# Editing a nanobody against a lipocalin-like protein from Bacteroidales

The surface covered by this nanobody lay mostly on the β-strands of its target, a lipocalin-like domain-containing protein from Bacteroidales. The strands mixed aromatic and aliphatic side chains with polar and charged ones, and nearby loops completed the site.

Target sequence: MVCMTWGCDKKWPINGNLDGYWQLMTVETKANGTKTDCHRMYMGIQLHMVELTDLGGNGYKSFFGEFSYDEDQDIVIIKNLKGKNATSDDGQLAAIPDLNPYGINAQETVFKVVKADGKALILESDYARLTLRSF

Starting nanobody: QVQLVQSGGGLVQAGGSLRLSCAASVRIGGILVLGWYRQAPGKQRELVADIFRDGETEYADSGKGRFTISRDNAKNTVYLQMNRLKPEDTAVYYCHAFLPFELNSDAWGQGTQVTVSS

Backbone model:
């Protein structure tokens, strides 16, 4: 151990079993129970960042946002989602309809962590239940 | 900084075959998606084929049944085998990698001309 100073404070991974790159398999909206099978859509979680990505040619946009995980309450907050355009550093927030395919209907969304075992991740908000898998 | 170095390509008669190669500067096992795109003069760059980290593949209709994407993790290389080539396959072919958590998530190879003569 070379850490004789404050630098030995190991709080990683800060997101626990949620950390990584996940394939979004289904979005089930609660209002009508509609369950959508997603095609090649993804959620990446690293540090305080979330990345939402369409790699399936579905015509959806891709986004960065802020991610926080409160392990004590077992909740996730995703907020401040912005498009991944070359010029989008200027803070333009994503339009809500563009987020709907990812099971998100607000710029700040609180998810309960229903399951996080490193292979499966299930997140549930008032709007939708998201089923993700490691790949 | 990921570098993608392409080889293969060239002039071939209709009905012929070519194999394109793309070597990555990093281990390809960690790259979420590797693929091939093409761009004919005056047209938009279009997907030809991709292969995902879990081994699943997708093909554009234009090459389905004739083109095969594959990867060799030990050689850090992705391949596009193109059979029964047609003049309409003439284009510059680009290797592509998706890089997660980047503002510019797309890494591109230098491009390789494929010309199919009738």
């Amino acid at each position: 151990m070379v850490c004789m100073t404050w630098g030995c404070d190991k709080k990683w991974p800060i997101n626990g079993n949620l950390d990584g790159y996940w394939q979004l398999m289904t979005v089930e909206t609660k209002a009508n129970g509609t369950k959508t099978d997603c095609h090649r859509m993804y959620m990446g979680i690293q540090l305080h960042m979330v990345e939402l990505t369409d790699l399936g040619g579905n015509g959806y946009k891709s986004f960065f946002g802020e991610f926080s995980y409160d392990e004590d309450q077992d909740i996730v907050i995703i907020k401040n989602l912005k498009g991944k355009n070359a010029t989008s550093d200027d803070g333009q927030l994503a339009a809500i309809p563009d987020l709907n395919p990812y099971g998100i209907n607000a710029q700040e969304t609180v998810f309960k962590v229903v399951k996080a075992d490193g292979k499966a991740l299930i997140l549930e908000s008032d709007y939708a239940r998201l089923t993700l898998r490691s790949f | 900084q990921v570098q993608l170095v392409q080889s293969g390509g060239g002039l071939v008669q209709a009905g012929g075959s070519l194999r394109l190669s793309c070597a990555a500067s990093v281990r390809i096992g960690g790259i979420l998606v590797l693929g091939w795109y093409r761009q004919a003069p005056g047209k938009q760059r279009e997907l030809v084929a991709d292969i995902f980290r879990d081994g699943e593949t997708e093909y554009a209709d234009s090459g389905k049944g004739r083109f095969t994407i594959s990867r060799d993790n030990a050689k850090n290389t992705v391949y596009l085998q193109m059979n029964r080539l047609k003049p309409e396959d003439t284009a510059v072919y680009y290797c592509h990698a998706f890089l997660p958590f980047e503002l510019n998530s797309d890494a591109w190879g230098q491009g390789t001309q494929v010309t199919v003569s009738s």

All structures and outcomes here were computed, not measured, with each change judged by the interface predicted for it.

In the starting model, the binder's CDR3 laid F101 against target Y21, G44, I45, Q46, M49 and E51, while CDR2 formed salt bridges with target R40 and R133. Each mutant was built on, and compared with, the best design so far, called the parent.

## L32→N and S105→G

Predicted binding was greatly reduced. In the parent, L32 of CDR1 rested against target Y21 and F135, and S105 of CDR3 hydrogen-bonded to target K84. The mutant could not be placed reliably. A polar asparagine may have suited those aromatic rings poorly, though the edits were not tested separately.

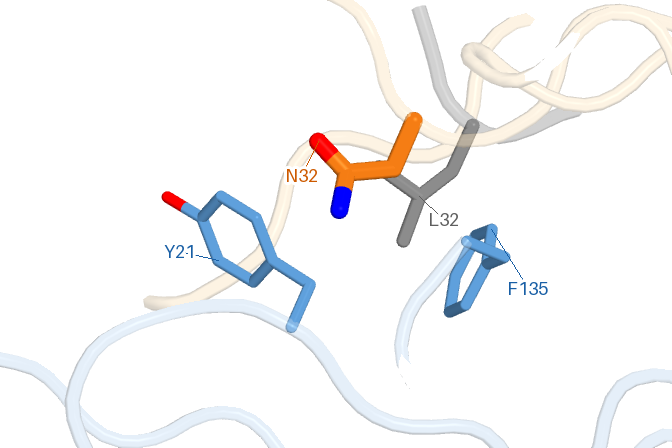
L32→N beside target Y21 and F135, with the old side chain in gray, the new one in orange and target residues in blue. Each close-up shows one of several predicted models, with close polar atoms joined by dashes; a bond that most other predictions lack is treated as absent in the text.

## F101→L and L103→R

This mutant was a poorer predicted binder. Leucine at 101 kept the backbone hydrogen bond to target E51 and most of the ring's contacts, but lost target I45. Binder L103 had leaned on target F64, whereas arginine only grazed F64 and K84. Binder R53 also left target F135. Looser hydrophobic packing was a plausible cause.

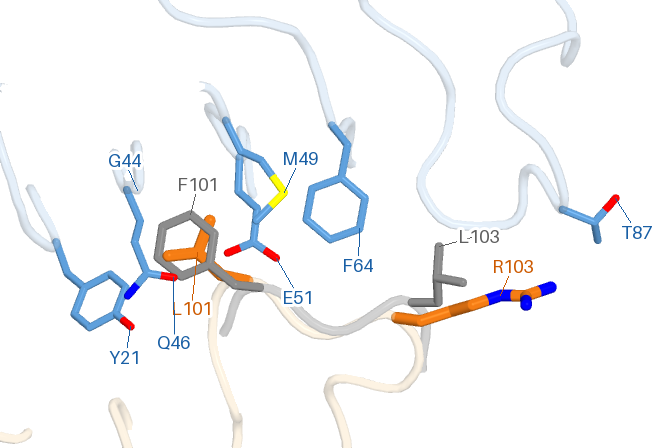
F101→L and L103→R, with target residues including Y21, M49, E51 and F64.

## V33→I, D54→S and P100→G

The modelled interface improved, and this mutant became the parent. In CDR1, residue 33 moved from target L55 to Y42 and F135. In CDR2, residue 54 gave up its salt bridge to target R133 and most of its contact with F135. In CDR3, proline had rested on target Y21, while glycine only brushed Y21 and E51.

The whole binder shifted. Target R40 gained a hydrogen bond from framework Y37, packing from framework L47 and a salt bridge from CDR2 D50. Binder L32 lost target F135, and binder F52 exchanged its earlier partners, including R40 and L55, for F135. The new enclosure of R40 may have outweighed the losses, but no single edit could be credited.

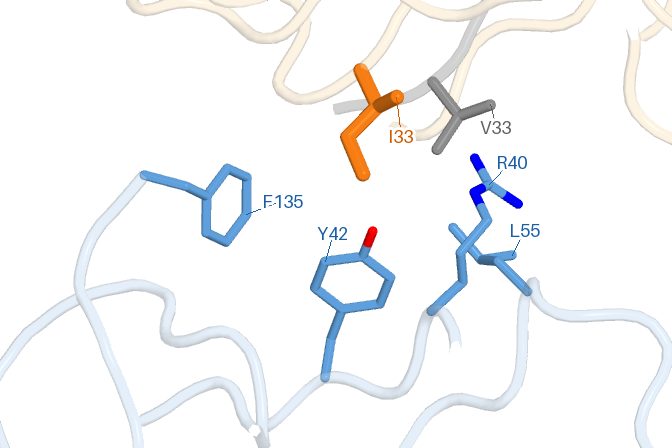
V33→I, with target R40, Y42, L55 and F135.

## F52→W, E58→R and E102→G

The mutant came out far behind in the prediction. Binder F52 had touched target F135, E58 had paired with target R40, and E102 had skimmed target F64. No dependable placement emerged, but arginine at 58 would be expected to repel R40, and tryptophan may have crowded F135.

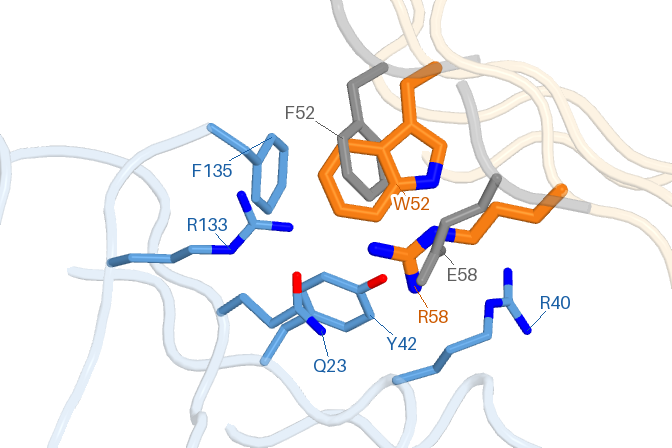
F52→W and E58→R, with target R40, Y42, R133 and F135.

## F52→L, F101→Y and S105→Y

These edits were predicted to weaken binding sharply. Leucine at 52 kept target F135 and added R40, while tyrosine at 105 replaced the hydrogen bond to target K84 with packing against E51 and K84. Tyrosine at 101 retained only M49 of its target packing partners, and its backbone hydrogen bond moved from E51 to Y21. The added hydroxyl may not have fitted there. Gains elsewhere, including a hydrogen bond from binder E102 to target Q46, did not compensate.

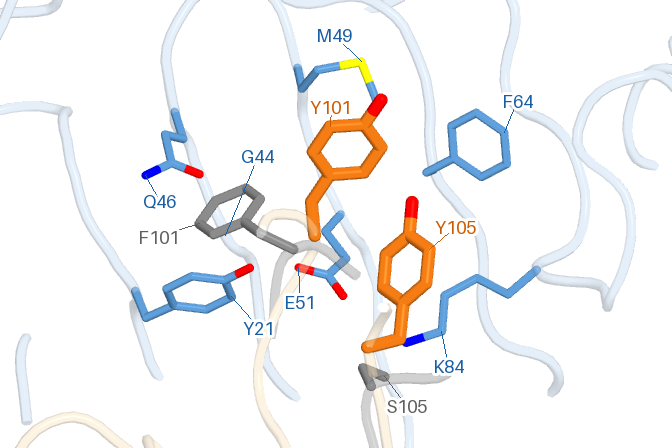
F101→Y and S105→Y, with target residues including Y21, M49, E51 and K84.

## D50→N, F52→Y and F101→L

The modelled interface deteriorated. Asparagine at 50 turned the salt bridge with target R40 into a hydrogen bond. Tyrosine at 52 kept target F135 and added packing and a hydrogen bond with Y42, while binder H96 reached target L55. Leucine at 101 gained a backbone hydrogen bond to target Y21 but lost G44 and I45. The missing charge, the missing ring or both probably cost more than the additions returned.

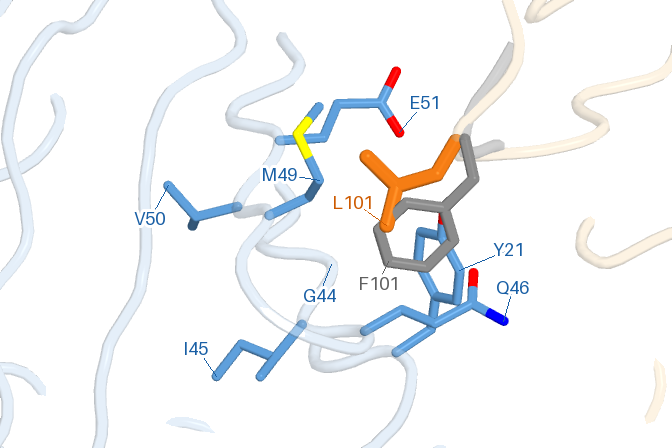
F101→L, with target residues including Y21, G44, I45 and E51.

## S54→A, L103→F and S105→L

Predicted binding fell steeply. None of the new side chains held a consistent contact. Residue 54 lost its light touch on target F135, residue 105 lost its hydrogen bond to target K84, and residue 103 had no stable partner before or after. Binder F101 gained a backbone hydrogen bond to target Y21. These modest changes did not explain so large a fall.

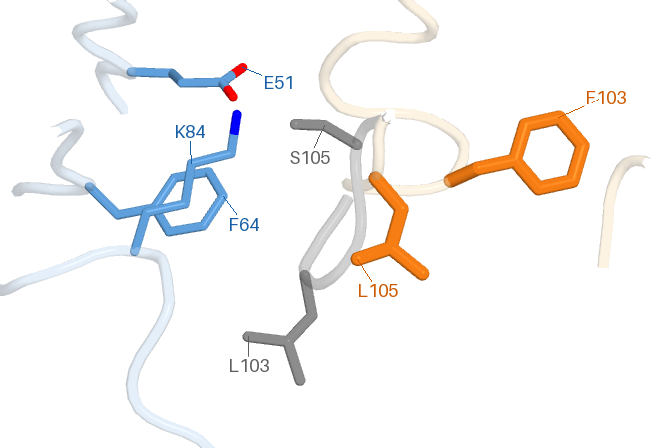
S105→L and L103→F, with target E51, F64 and K84.

## F52→V and F101→R

The result was a much poorer predicted binder. The parent's rings had covered target F135 and the strand patch around Y21 and M49, and without them the model found no convincing arrangement. Valine probably had too little reach, and burying arginine's charge may have been costly even with target E51 nearby.

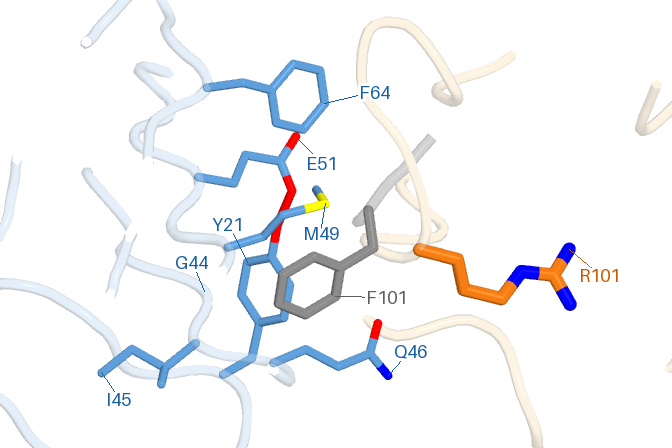
F101→R laid onto the parent's pose, with target residues including Y21, M49 and E51.

## I33→W and E56→W

This pair finished far behind the parent in the prediction. Binder I33 had sat against target Y42 and F135, and binder E56 had formed a salt bridge with target R133. The mutant's position was uncertain. Tryptophan may have been too bulky at 33, and it could not supply the negative charge at 56.

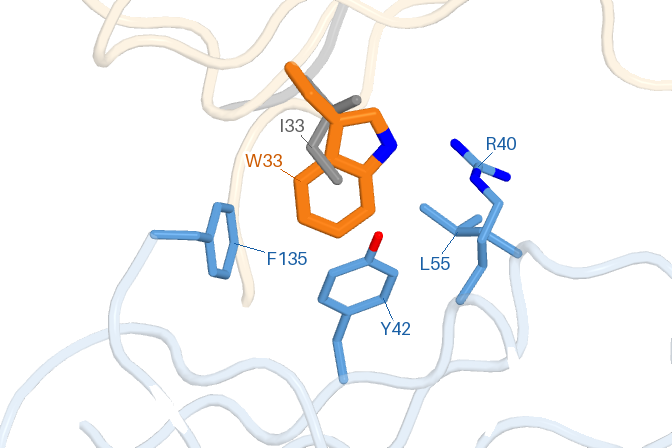
I33→W laid onto the parent's pose, with target R40, Y42, L55 and F135.

## L32→F, E56→F and F98→Y

Binding was predicted to weaken greatly. In the parent, L32 met target Y21, E56 paired with target R133, and F98 of CDR3 lay across target Y21, T53 and L55. The new contacts could not be trusted. Crowding around Y21 and loss of the salt bridge were both plausible causes.

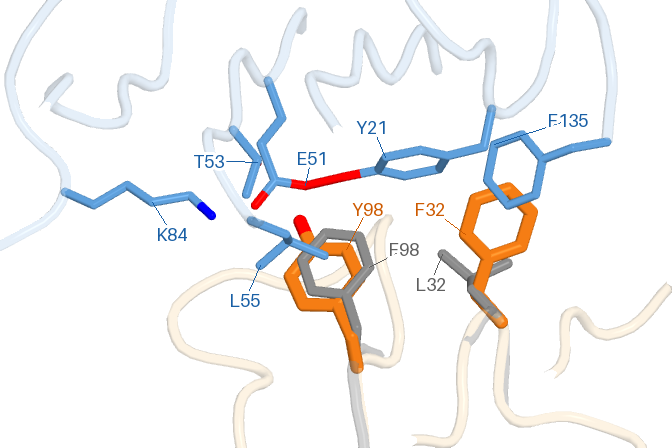
F98→Y and L32→F laid onto the parent's pose, with target residues including Y21, T53 and L55.

## L32→F, F52→I and F101→W

The modelled interface deteriorated severely, leaving no well-defined binding position. Binder L32 and F101 had shared target Y21, so enlarging both may have overfilled that space. Isoleucine at 52 also removed the ring that had met target F135.

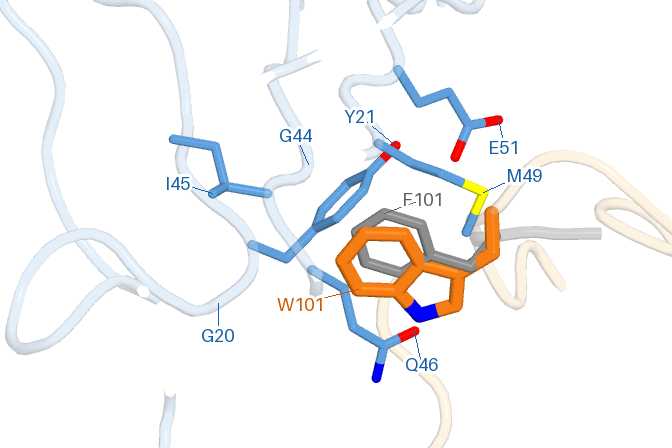
F101→W, with target residues including Y21, G44, M49 and E51.

## L103→P and S105→G

This mutant came out ahead in the prediction and became the parent. Proline at 103 lightly touched target F64, where leucine had held no lasting contact. Glycine at 105 gave up the hydrogen bond to target K84, so that bond was dispensable here. The contacts did not explain the gain. Proline restricts a backbone and glycine frees it, so together they may have favored a suitable CDR3 shape.

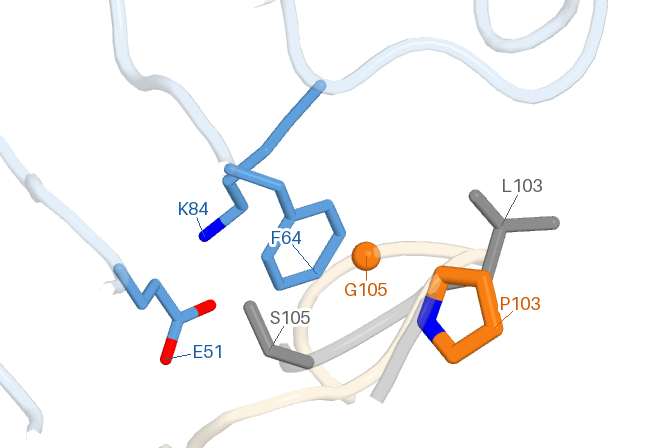
L103→P and S105→G, with target E51, F64 and K84.

## F98→V and G100→F

Predicted binding was much reduced. Valine at 98 kept target L55 but lost Y21 and T53. Phenylalanine at 100 pressed against target Y21, Y42, G44 and E51, where glycine had made only glancing contact, and binder Y37 lost its hydrogen bond to target R40. A ring at 100 apparently could not replace the one at 98, and may have disturbed the binder's seating.

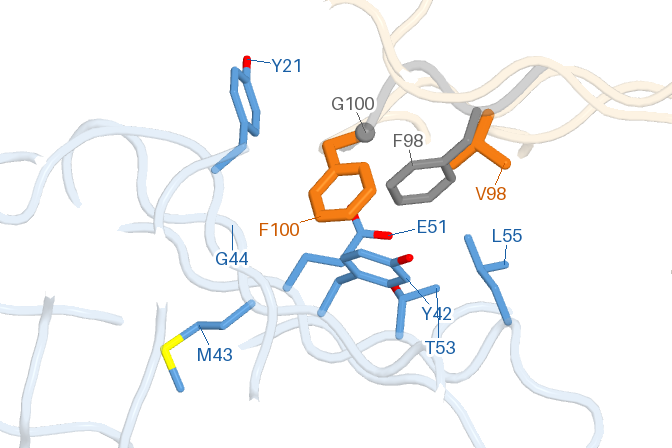
G100→F and F98→V, with target residues including Y21, Y42, T53 and L55.

## D50→Q and E58→Y

These edits gave a far poorer predicted binder. Both acidic side chains had formed salt bridges with target R40. Glutamine at 50 scarcely reached target R40 and Y42, tyrosine at 58 merely lay against R40, and the hydrogen bond from binder Y37 disappeared. This suggested that R40 needed negative charge around it more than additional packing.

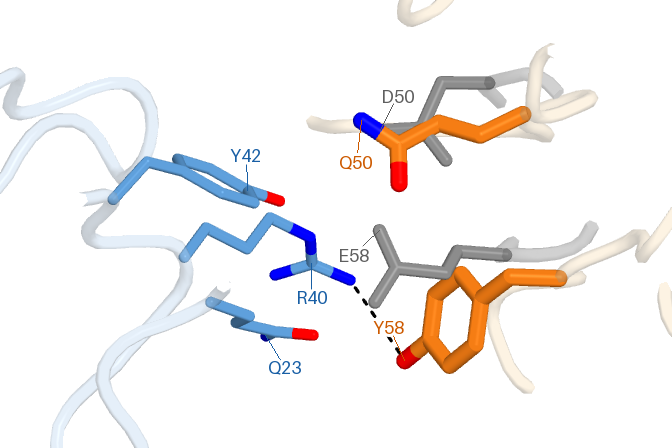
E58→Y and D50→Q, with target Q23, R40 and Y42.

## S54→L and F98→M

The prediction put this mutant behind the parent. Leucine at 54 made fuller contact with target F135 than serine had, and binder L32 regained F135 too. Methionine at 98 kept target Y21 and L55 but lost T53. A flexible chain may have covered this surface less well than a flat ring.

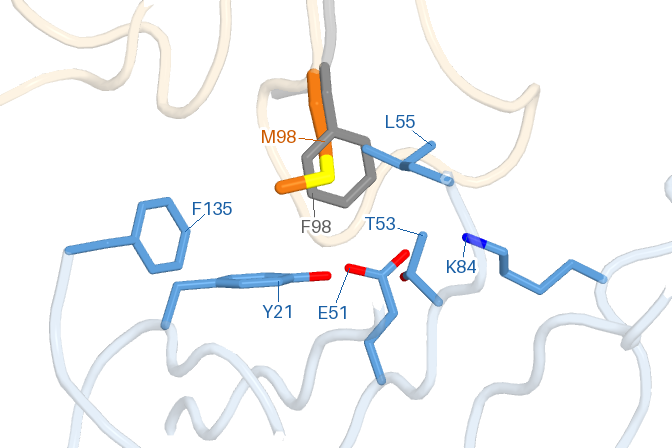
F98→M, with target residues including Y21, T53 and L55.

## E56→I and F98→Y

A large loss of predicted binding followed. Isoleucine at 56 dropped the salt bridge to target R133 and found no stable replacement. Tyrosine at 98 kept target T53 and L55, traded Y21 for Y42 and hydrogen-bonded to E51, while binder F101 lost its backbone bond to that same glutamate. The hydroxyl may have disrupted this part of CDR3, though the lost charge could equally have mattered.

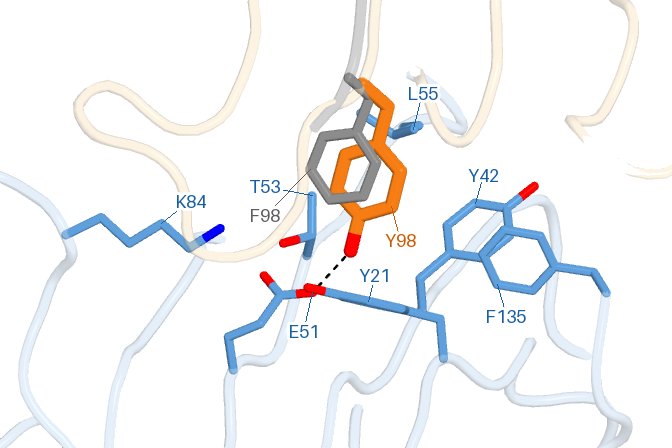
F98→Y, with target residues including Y21, Y42, E51 and T53.

## The final design and what the predictions favored

The best design carried V33→I, D54→S, P100→G, L103→P and S105→G. It was a far better predicted binder than the starting nanobody, and its interface was modelled with confidence.

Final sequence: QVQLVQSGGGLVQAGGSLRLSCAASVRIGGILILGWYRQAPGKQRELVADIFRSGETEYADSGKGRFTISRDNAKNTVYLQMNRLKPEDTAVYYCHAFLGFEPNGDAWGQGTQVTVSS

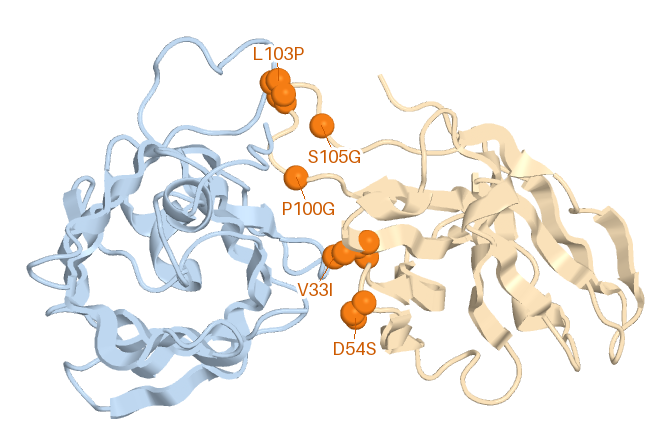
The final complex, with the target in pale blue, the binder in pale orange and side chains that differ from the start as orange spheres.

The predictions favored phenylalanine at binder positions 98 and 101. F98 covered target Y21, T53 and L55, while F101 met target Y21, G44 to Q46, M49 to E51 and F64, with a backbone hydrogen bond to E51. Around them, medium-sized aliphatic L32 and I33 and aromatic F52 covered the target's rings Y21, Y42 and F135, and binder H96 met target L55.

The target's arginines were best matched by acidic binder residues: D50 and E58 for R40, supported by framework Y37 and L47, and E56 for R133. In CDR3, G100, P103 and G105 were favored despite little direct contact, perhaps for loop shape.

Because edits always came in groups, advice on any single position remained an inference. The predictions went against mutants that removed those acidic residues, replaced F52, F98 or F101, or put large aromatic side chains at 32, 33 or 100, even when new contacts appeared.